# Shaping a minibinder against a GntR-family regulatory protein

A loop tyrosine is the landmark of this site, which it shares with a proline-rich stretch, a phenylalanine and a helix carrying both charges. The target is a GntR-family regulatory protein from Geodermatophilus ruber, possibly just one domain of it, and the binder has three helices and 71 residues.

Target: MSPPGEGFPGGVPRGTWRSRVKVSGLPGPVVVVAAQLSCFAADDDATDVAMPPVRLLAEAAQIPARVVRRALSALVAAGWVALDTGPGYPVARFCIPRHAGPSPARRRPTPGARR

Starting binder: QRIEEIVEKYGHAELIRLMEEVLEKRPENFGYEDYQFVRIQLEKLRSGKMKITREEWRAMLRFLRAGREQQ

Structure prediction before any mutation:
Amino acid sequence: MSPPGEGFPGGVPRGTWRSRVKVSGLPGPVVVVAAQLSCFAADDDATDVAMPPVRLLAEAAQIPARVVRRALSALVAAGWVALDTGPGYPVARFCIPRHAGPSPARRRPTPGARR
Amino acid sequence: QRIEEIVEKYGHAELIRLMEEVLEKRPENFGYEDYQFVRIQLEKLRSGKMKITREEWRAMLRFLRAGREQQ
């Protein structure tokens, strides 16, 4: 199932988001941090997650905290995470950026198209 | 698998107990954000609205215990 979040900044279910991140072309550490972030969501239907402390993500990913912070920044900058810092505790919303292309089940972008 | 579900249930109980302990004893090296996150996750676990995976469970245990050990 492809939720309406394709090309939208709105949240998509964790299950769909995970599949798209894996074939996104993002650097390996960024993909690992994304996967671990999503593990703290309630289930595969959840479209967001309470933002875990960086120390917790570093433990979960087995990656230094500084690398985790850079990975989170990269996810936000690339449009895969939208931070909701309203009046409550910060929430990370799962998004698929408009340039992510079609469902990963069919194909991937040309490997040399970025970085 | 059925064994994984049993492990998850026992892990949830242990996590709930440790989270309750941290919120009660307030170890000094935990800050406001840490307590807020623990409280949010505890409510989800108690309500049954969250399933925690083995990787999350282990990371959460280390996080909670590291807060206690640095007092």

All structures and binding outcomes here are computational estimates, and none has been measured. Every change is made in the binder, and each design is compared with the baseline, the best design so far.

## I40W, Q41F and M50L

Binder I40 rests on target Y89, binder Q41 grazes target F40 and A50, and binder M50 lies against target F40 and A42. With these changes, the modelled complex seems more loosely bound. No reliable pose emerges. Two new rings on adjacent helix positions may crowd the interface.

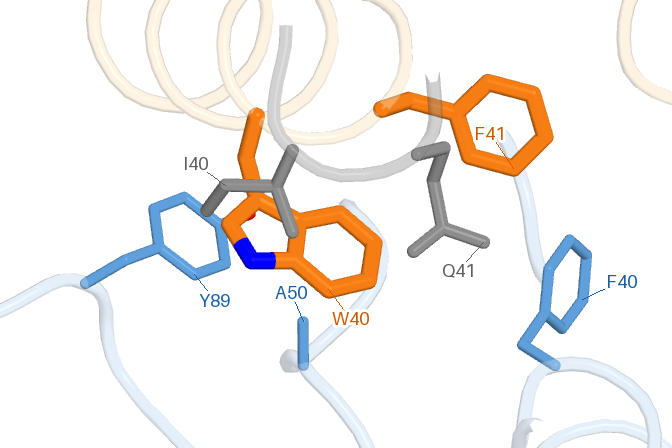
I40W and Q41F beside target F40, A50 and Y89, with old side chains gray, new ones orange and target residues blue. Each close-up shows one of several predicted models, with close polar atoms joined by dashes; the text goes by what most predictions agree on, which may be fewer bonds.

## D34N, Q41G and R62V

Binder D34 forms a salt bridge with target R55, while binder Q41 brushes the target's F40 and A50, and binder R62 its E59. I'd call this set a heavy loser for predicted binding. The model cannot place it confidently. Two charges disappear and glycine enters a helix, and any of these could hurt.

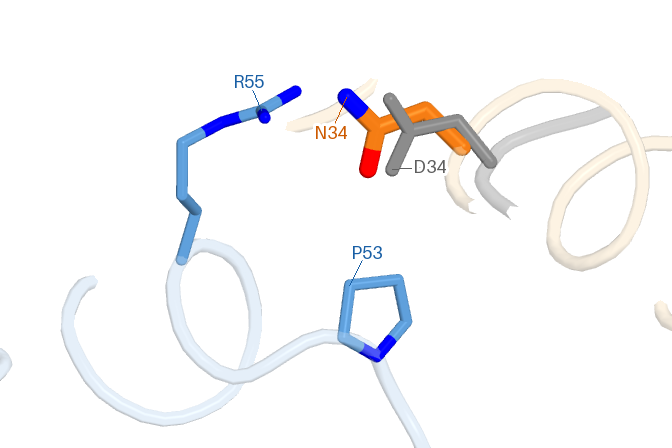
D34N near target P53 and R55, with the variant laid onto the earlier pose.

## F37Y, T53P, F63Y and A66K

Binder F37 nestles among target A50, M51, P52, P53, L56 and Y89, and binder F63 covers target P53 and L56. Binder T53 and A66 have no steady partners. Following these changes, predicted binding is greatly enhanced, and all four carry forward.

Binder Y37 keeps the same neighbors, Y63 lies on target R55 and L56, and K66 gains a salt bridge with target E59. The binder's new proline skims target C39 and A41, while its M50 leaves target F40. Adding a charge pair beside intact aromatic packing plausibly helps, though credit cannot be divided.

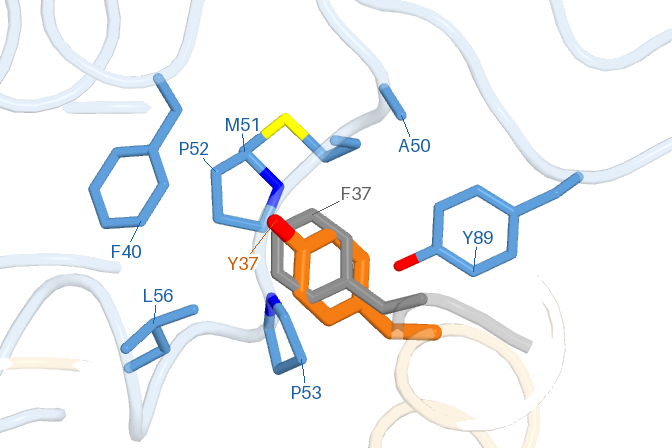
F37Y among target F40, A50, M51, P52, P53, L56 and Y89.

## N29D, M60F and Y63W

Binder N29 hydrogen-bonds through its backbone to target R55. Binder M60 now touches target L56, and binder Y63 both residues. The model suggests that these changes leave affinity far lower than before.

Binder F60 keeps its partner and W63 adds target P53, but D29 loses contact and binder E33 releases target P53 and V54. The larger rings may displace that edge of the interface.

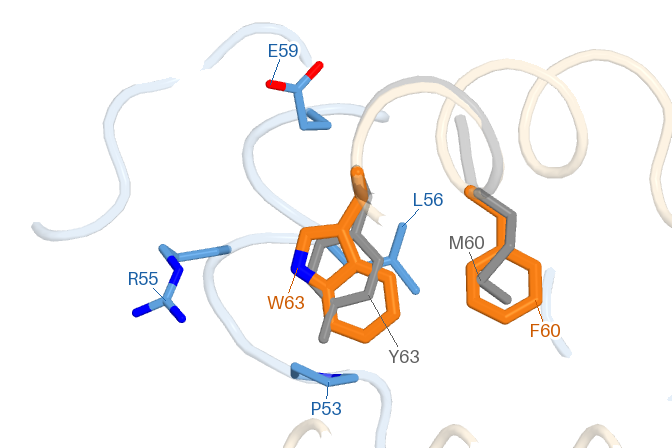
Y63W and M60F beside target P53, R55, L56 and E59.

## E33N, A59G, Y63Q and K66F

Binder E33 contacts target P53 and the V54 backbone. On the binder's third helix, A59 meets target A60, Y63 meets target R55 and L56, and K66 pairs with target E59. By the model's reckoning, this variant is a much weaker binder than the baseline. Its placement is uncertain, perhaps because one helix loses a methyl group, a packing ring and a salt bridge together.

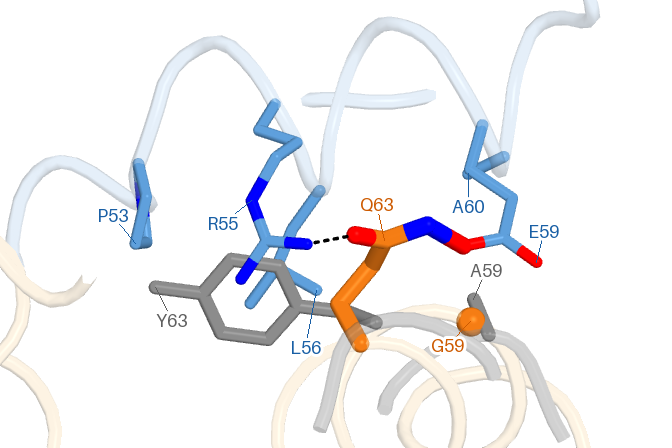
Y63Q and A59G beside target P53, R55, L56, E59 and A60.

## E56A

Binder E56 presses against target C39 and F40. Next to the baseline, E56A is predicted to bind better, and it is kept.

The alanine still touches target F40, while neighboring binder E55 now reaches target C39 and forms salt bridges with target R14 and R18. This change stands alone, so the credit is clear. A carboxylate probably suits this nonpolar patch poorly, and trimming it may let the helix settle.

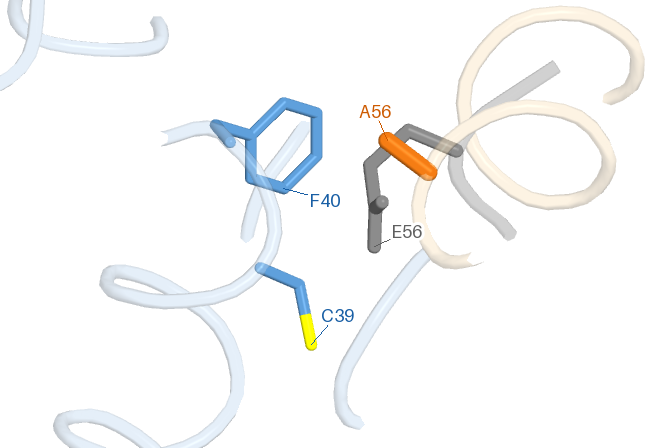
E56A against target C39 and F40.

## E33L, P53W and R62Y

Binder E33 holds target P53 and V54, and binder P53 touches target A42. Binder R62 grips target E59 by a salt bridge and a hydrogen bond to its backbone. With these changes, the modelled complex seems much more loosely bound.

Binder L33 moves to target Y89 and P90, W53 stays on target A42, and Y62 turns to target R55 and L56. Binder E55 also loses both salt bridges. The new packing apparently cannot replace the lost charge pairs.

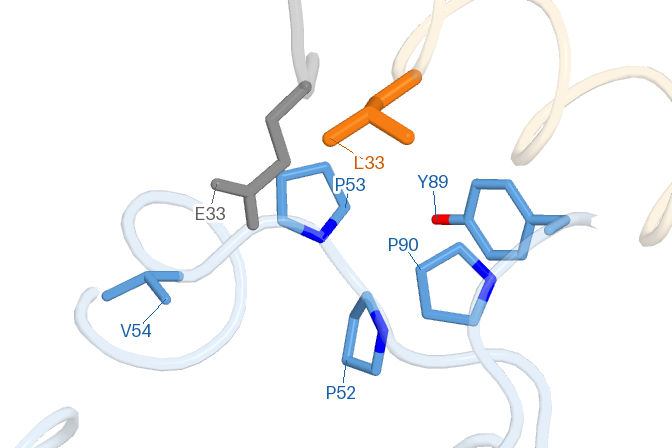
E33L near target P52, P53, V54, Y89 and P90.

## Q41F, E55L and Y63Q

Binder Q41 grazes target A50, binder E55 engages target R14, R18 and C39, and binder Y63 covers target R55 and L56. I'd call this combination a major loser for predicted binding. No convincing pose remains. Q41F and Y63Q have each appeared in an earlier losing design, making both suspects alongside the lost acid.

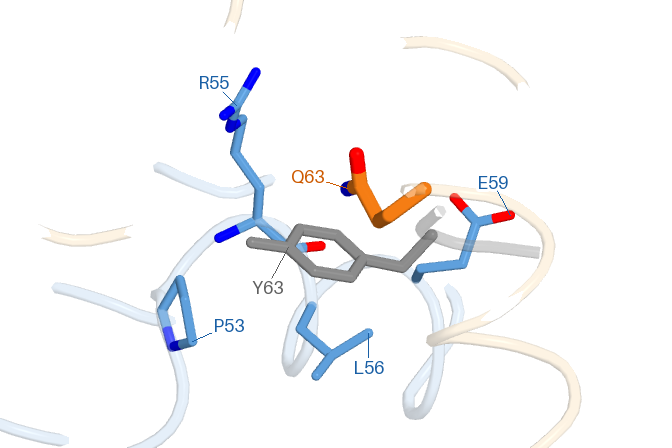
Y63Q beside target P53, R55, L56 and E59.

## K25R

Binder K25, on the first helix, makes no steady target contact. Following K25R, predicted binding is essentially unaltered, and the baseline stays. The arginine finds no partner either, as expected for a conservative swap away from the interface.

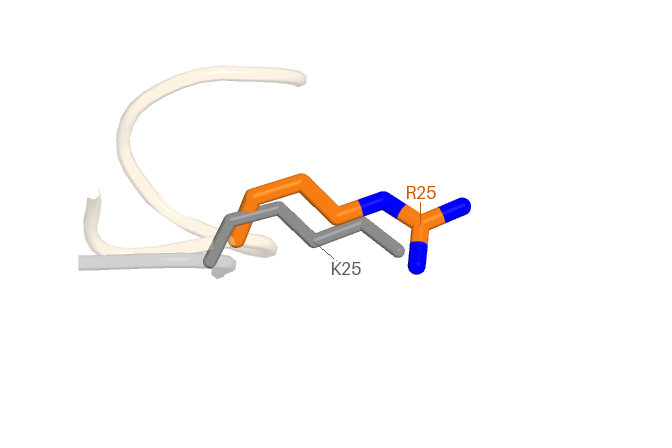
K25R, with no target residue close enough to draw.

## D34E, Y37F, I40V and P53L

Binder D34 lightly touches target P53 and R55, and binder Y37 sits among target M51, P52, P53, L56 and Y89. Binder I40 meets target Y89, and binder P53 target A42. The model suggests that these changes leave affinity much lower.

Binder E34 lies on target P53, F37 and V40 keep their predecessors' partners, and L53 shifts to target R14 and C39. Some contacts appear nearby, while binder E33 loses its hydrogen bond and E55 one salt bridge. These mixed shifts don't explain so large a drop.

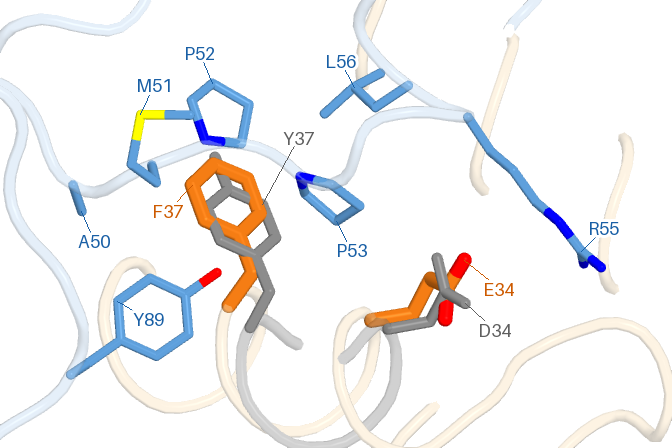
Y37F and D34E among target A50, M51, P52, P53, R55, L56 and Y89.

## E33Q, D34E and I52L

Binder E33 contacts target P53 and V54, binder D34 only skims target P53 and R55, and binder I52 has no steady partner. By the model's reckoning, this variant is a stronger binder and becomes the baseline.

Binder E34 lies on target P53 and forms a salt bridge with target R55, and binder L52 reaches target F40. Binder Q33 gives up the old contacts and brushes target Y89 and P90. The longer acid and the leucine plausibly help, although D34E brought neither the salt bridge nor a gain in the preceding design.

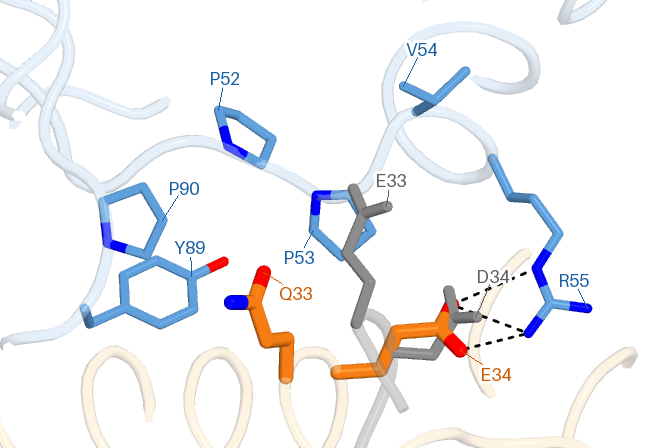
E33Q and D34E near target P52, P53, V54, R55, Y89 and P90.

## Q33H, K49D and L52F

Binder Q33 grazes target Y89 and P90, binder K49 grazes target A42, and binder L52 rests on target F40. Next to the baseline, this variant is predicted to bind worse.

Binder H33 still brushes target Y89, D49 loses contact, and F52 stays on target F40. Such small differences leave the cause unclear.

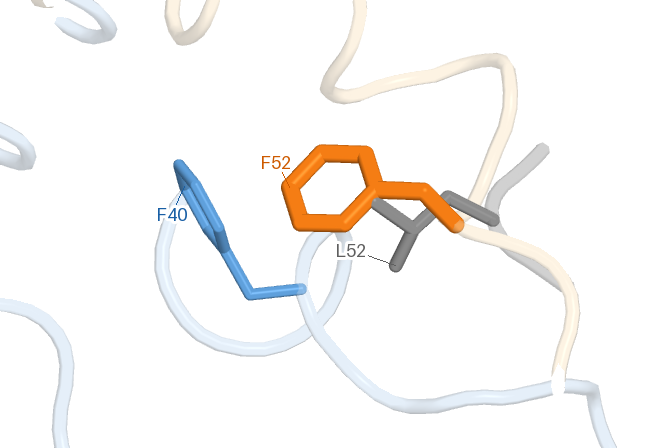
L52F against target F40, with the old binder laid onto the new pose.

## F30S, L52M and A56Q

Binder F30 skims target R55. Binder L52 and A56 both meet target F40, with A56 also on target C39. With these changes, the modelled complex seems far more loosely bound.

Binder Q56 keeps both partners and adds a hydrogen bond to target Q36, but S30 and M52 make no steady contact. Binder N29 also loses its bond to target R55. A long polar side chain at 56 may hold the surfaces apart, which would fit the gain from E56A.

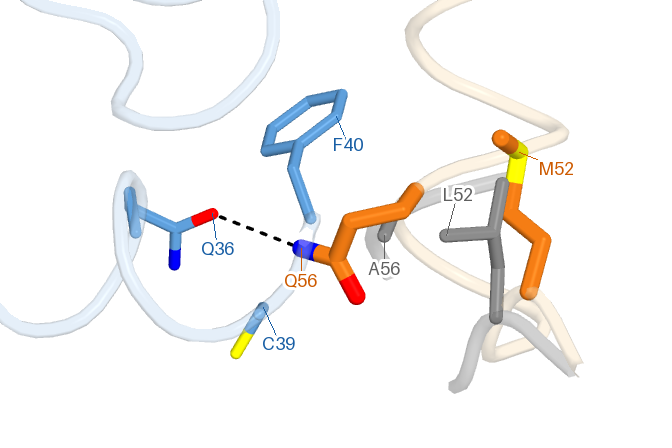
A56Q and L52M near target Q36, C39 and F40.

## F30Y, Q33R, A59S and R62N

Binder F30 brushes target R55, and binder Q33 target Y89 and P90. Binder A59 lies on target A60, and binder R62 pairs with target E59. I'd call these changes a big loser for predicted binding.

All four keep their partners, but binder N62 offers a hydrogen bond without a salt bridge, and binder K66 no longer packs against target E59. A weakened hold on that glutamate is a likely contributor.

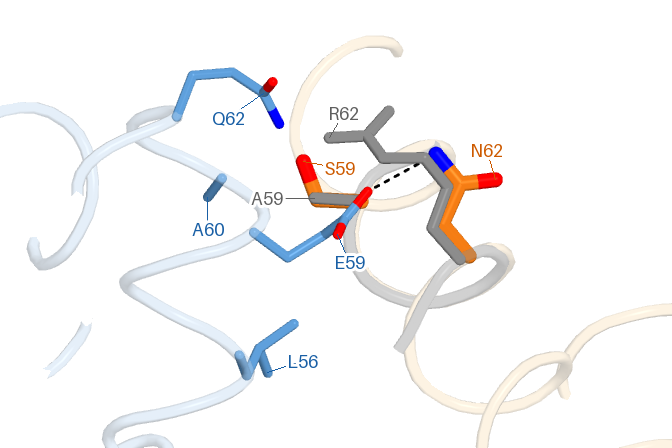
A59S and R62N beside target L56, E59, A60 and Q62.

## K9E, G31S and M60F

Binder K9 and G31 have no steady target contacts, while binder M60 touches target L56. Following these changes, predicted binding is enhanced, and all three are kept.

Binder F60 meets the same leucine, and the other two still have no partner. The ring may fit more snugly, or serine may stiffen the loop, but the contacts don't decide it. M60F also appeared in a losing design with N29D and Y63W, so context may matter.

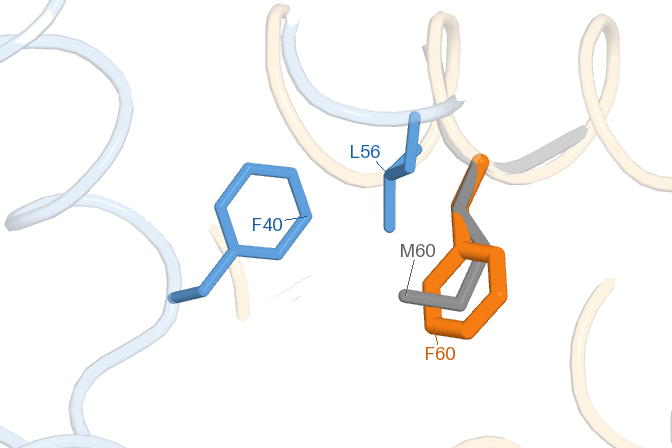
M60F near target F40 and L56.

## E8Q, N29D and M50I

Binder E8 has no steady partner, the backbone of binder N29 bonds to target R55, and binder M50 touches target A42. The model suggests that these changes leave affinity far lower. It finds no dependable pose. N29D has now accompanied two large losses, perhaps by altering the loop's shape.

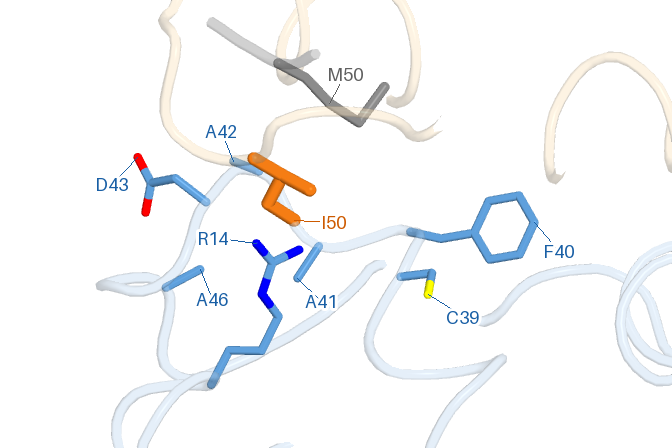
M50I near target R14, C39, F40, A41, A42, D43 and A46, with the variant laid onto the earlier pose.

## L15A, M50I and E55S

Binder L15 makes no steady target contact, binder M50 rests on target A42, and binder E55 by now only grazes target Q36. By the model's reckoning, this variant is a weaker binder.

Binder I50 touches target A41 and A42, so isoleucine can be accommodated, while A15 and S55 have no partners. Shrinking L15 might loosen the binder's own fold, but the contacts offer little explanation.

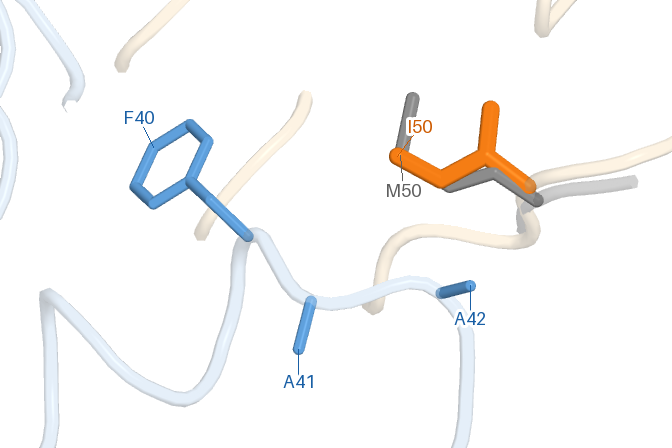
M50I beside target F40, A41 and A42.

## Q33E, E34Q, I40L and Y63E

Binder Q33 brushes target Y89 and P90, and binder I40 leans on that tyrosine. Binder E34 and Y63 both contact target P53 and R55, with Y63 also covering target L56. Next to the baseline, this variant is predicted to bind much worse. It has no trustworthy pose. Neutralizing the arginine's partner while putting an acid over nonpolar surface could account for that.

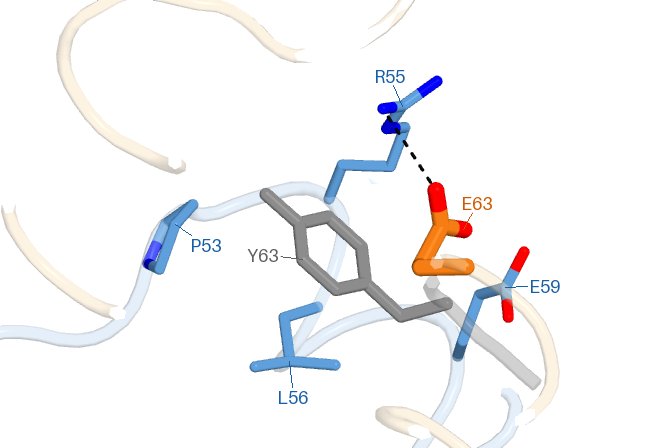
Y63E beside target P53, R55, L56 and E59.

## F30E, Y37F and F60W

Binder F30 skims target R55, binder Y37 is surrounded by target A50 through P53, L56 and Y89, and binder F60 meets target L56. With these changes, the modelled complex seems much more loosely bound.

Binder F37 keeps every neighbor and W60 adds target F40, but E30 loses contact and binder N29 releases target R55. Both designs with Y37F fare badly, hinting that the hydroxyl matters, though neither isolates it.

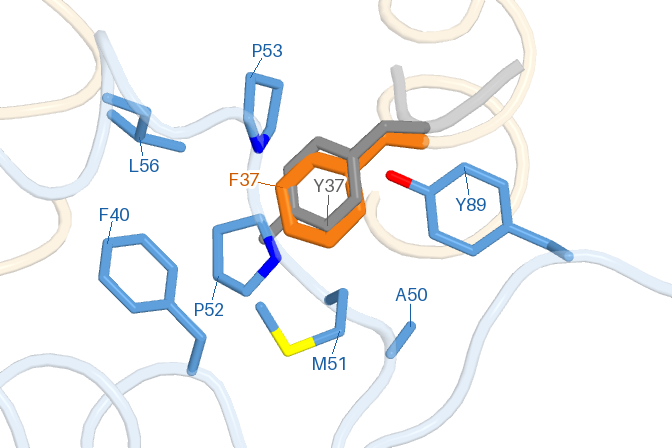
Y37F among target F40, A50, M51, P52, P53, L56 and Y89.

## What this target wants

The best design is the one that added K9E, G31S and M60F. It has a confidently modelled interface and is predicted to bind far better than the start.

Final binder: QRIEEIVEEYGHAELIRLMEEVLEKRPENFSYQEYQYVRIQLEKLRSGKMKLPREAWRAFLRYLRKGREQQ

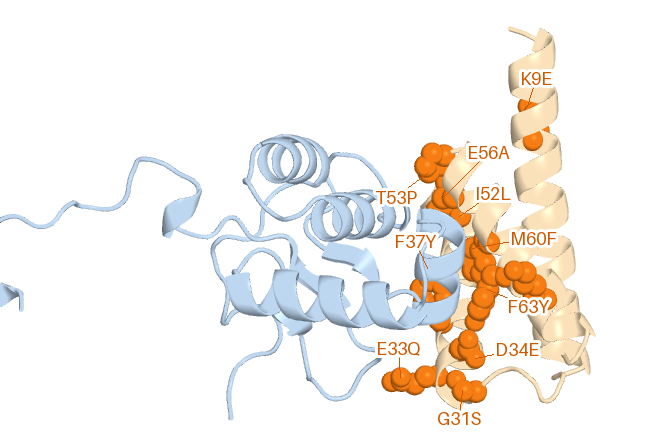
The final complex, with the target pale blue, the binder pale orange and changed side chains as orange spheres.

The predictions favor an aromatic center. Binder Y37 sits between the target's proline-rich stretch, L56 and Y89, with binder F60 and Y63 also on that leucine. Binder Q36 and I40 lie against target Y89.

Around it, they favor matched charges: binder E34 for target R55, and binder R62 and K66 for target E59. Binder N29 adds a backbone hydrogen bond to target R55. The target's C39, F40 and A42 patch suits the binder's nonpolar M50, L52, P53 and A56, and target A60 faces another alanine at binder 59.

On the binder, the predictions argue against long polar side chains at 56, replacing Y63 with glutamine or glutamate, tryptophan at 40, 53, 60 or 63, aspartate at 29, and removing the charge at 34 or 62. Only the preference for alanine over glutamate at 56 rests on an isolated change, so the rest is inferred from combinations.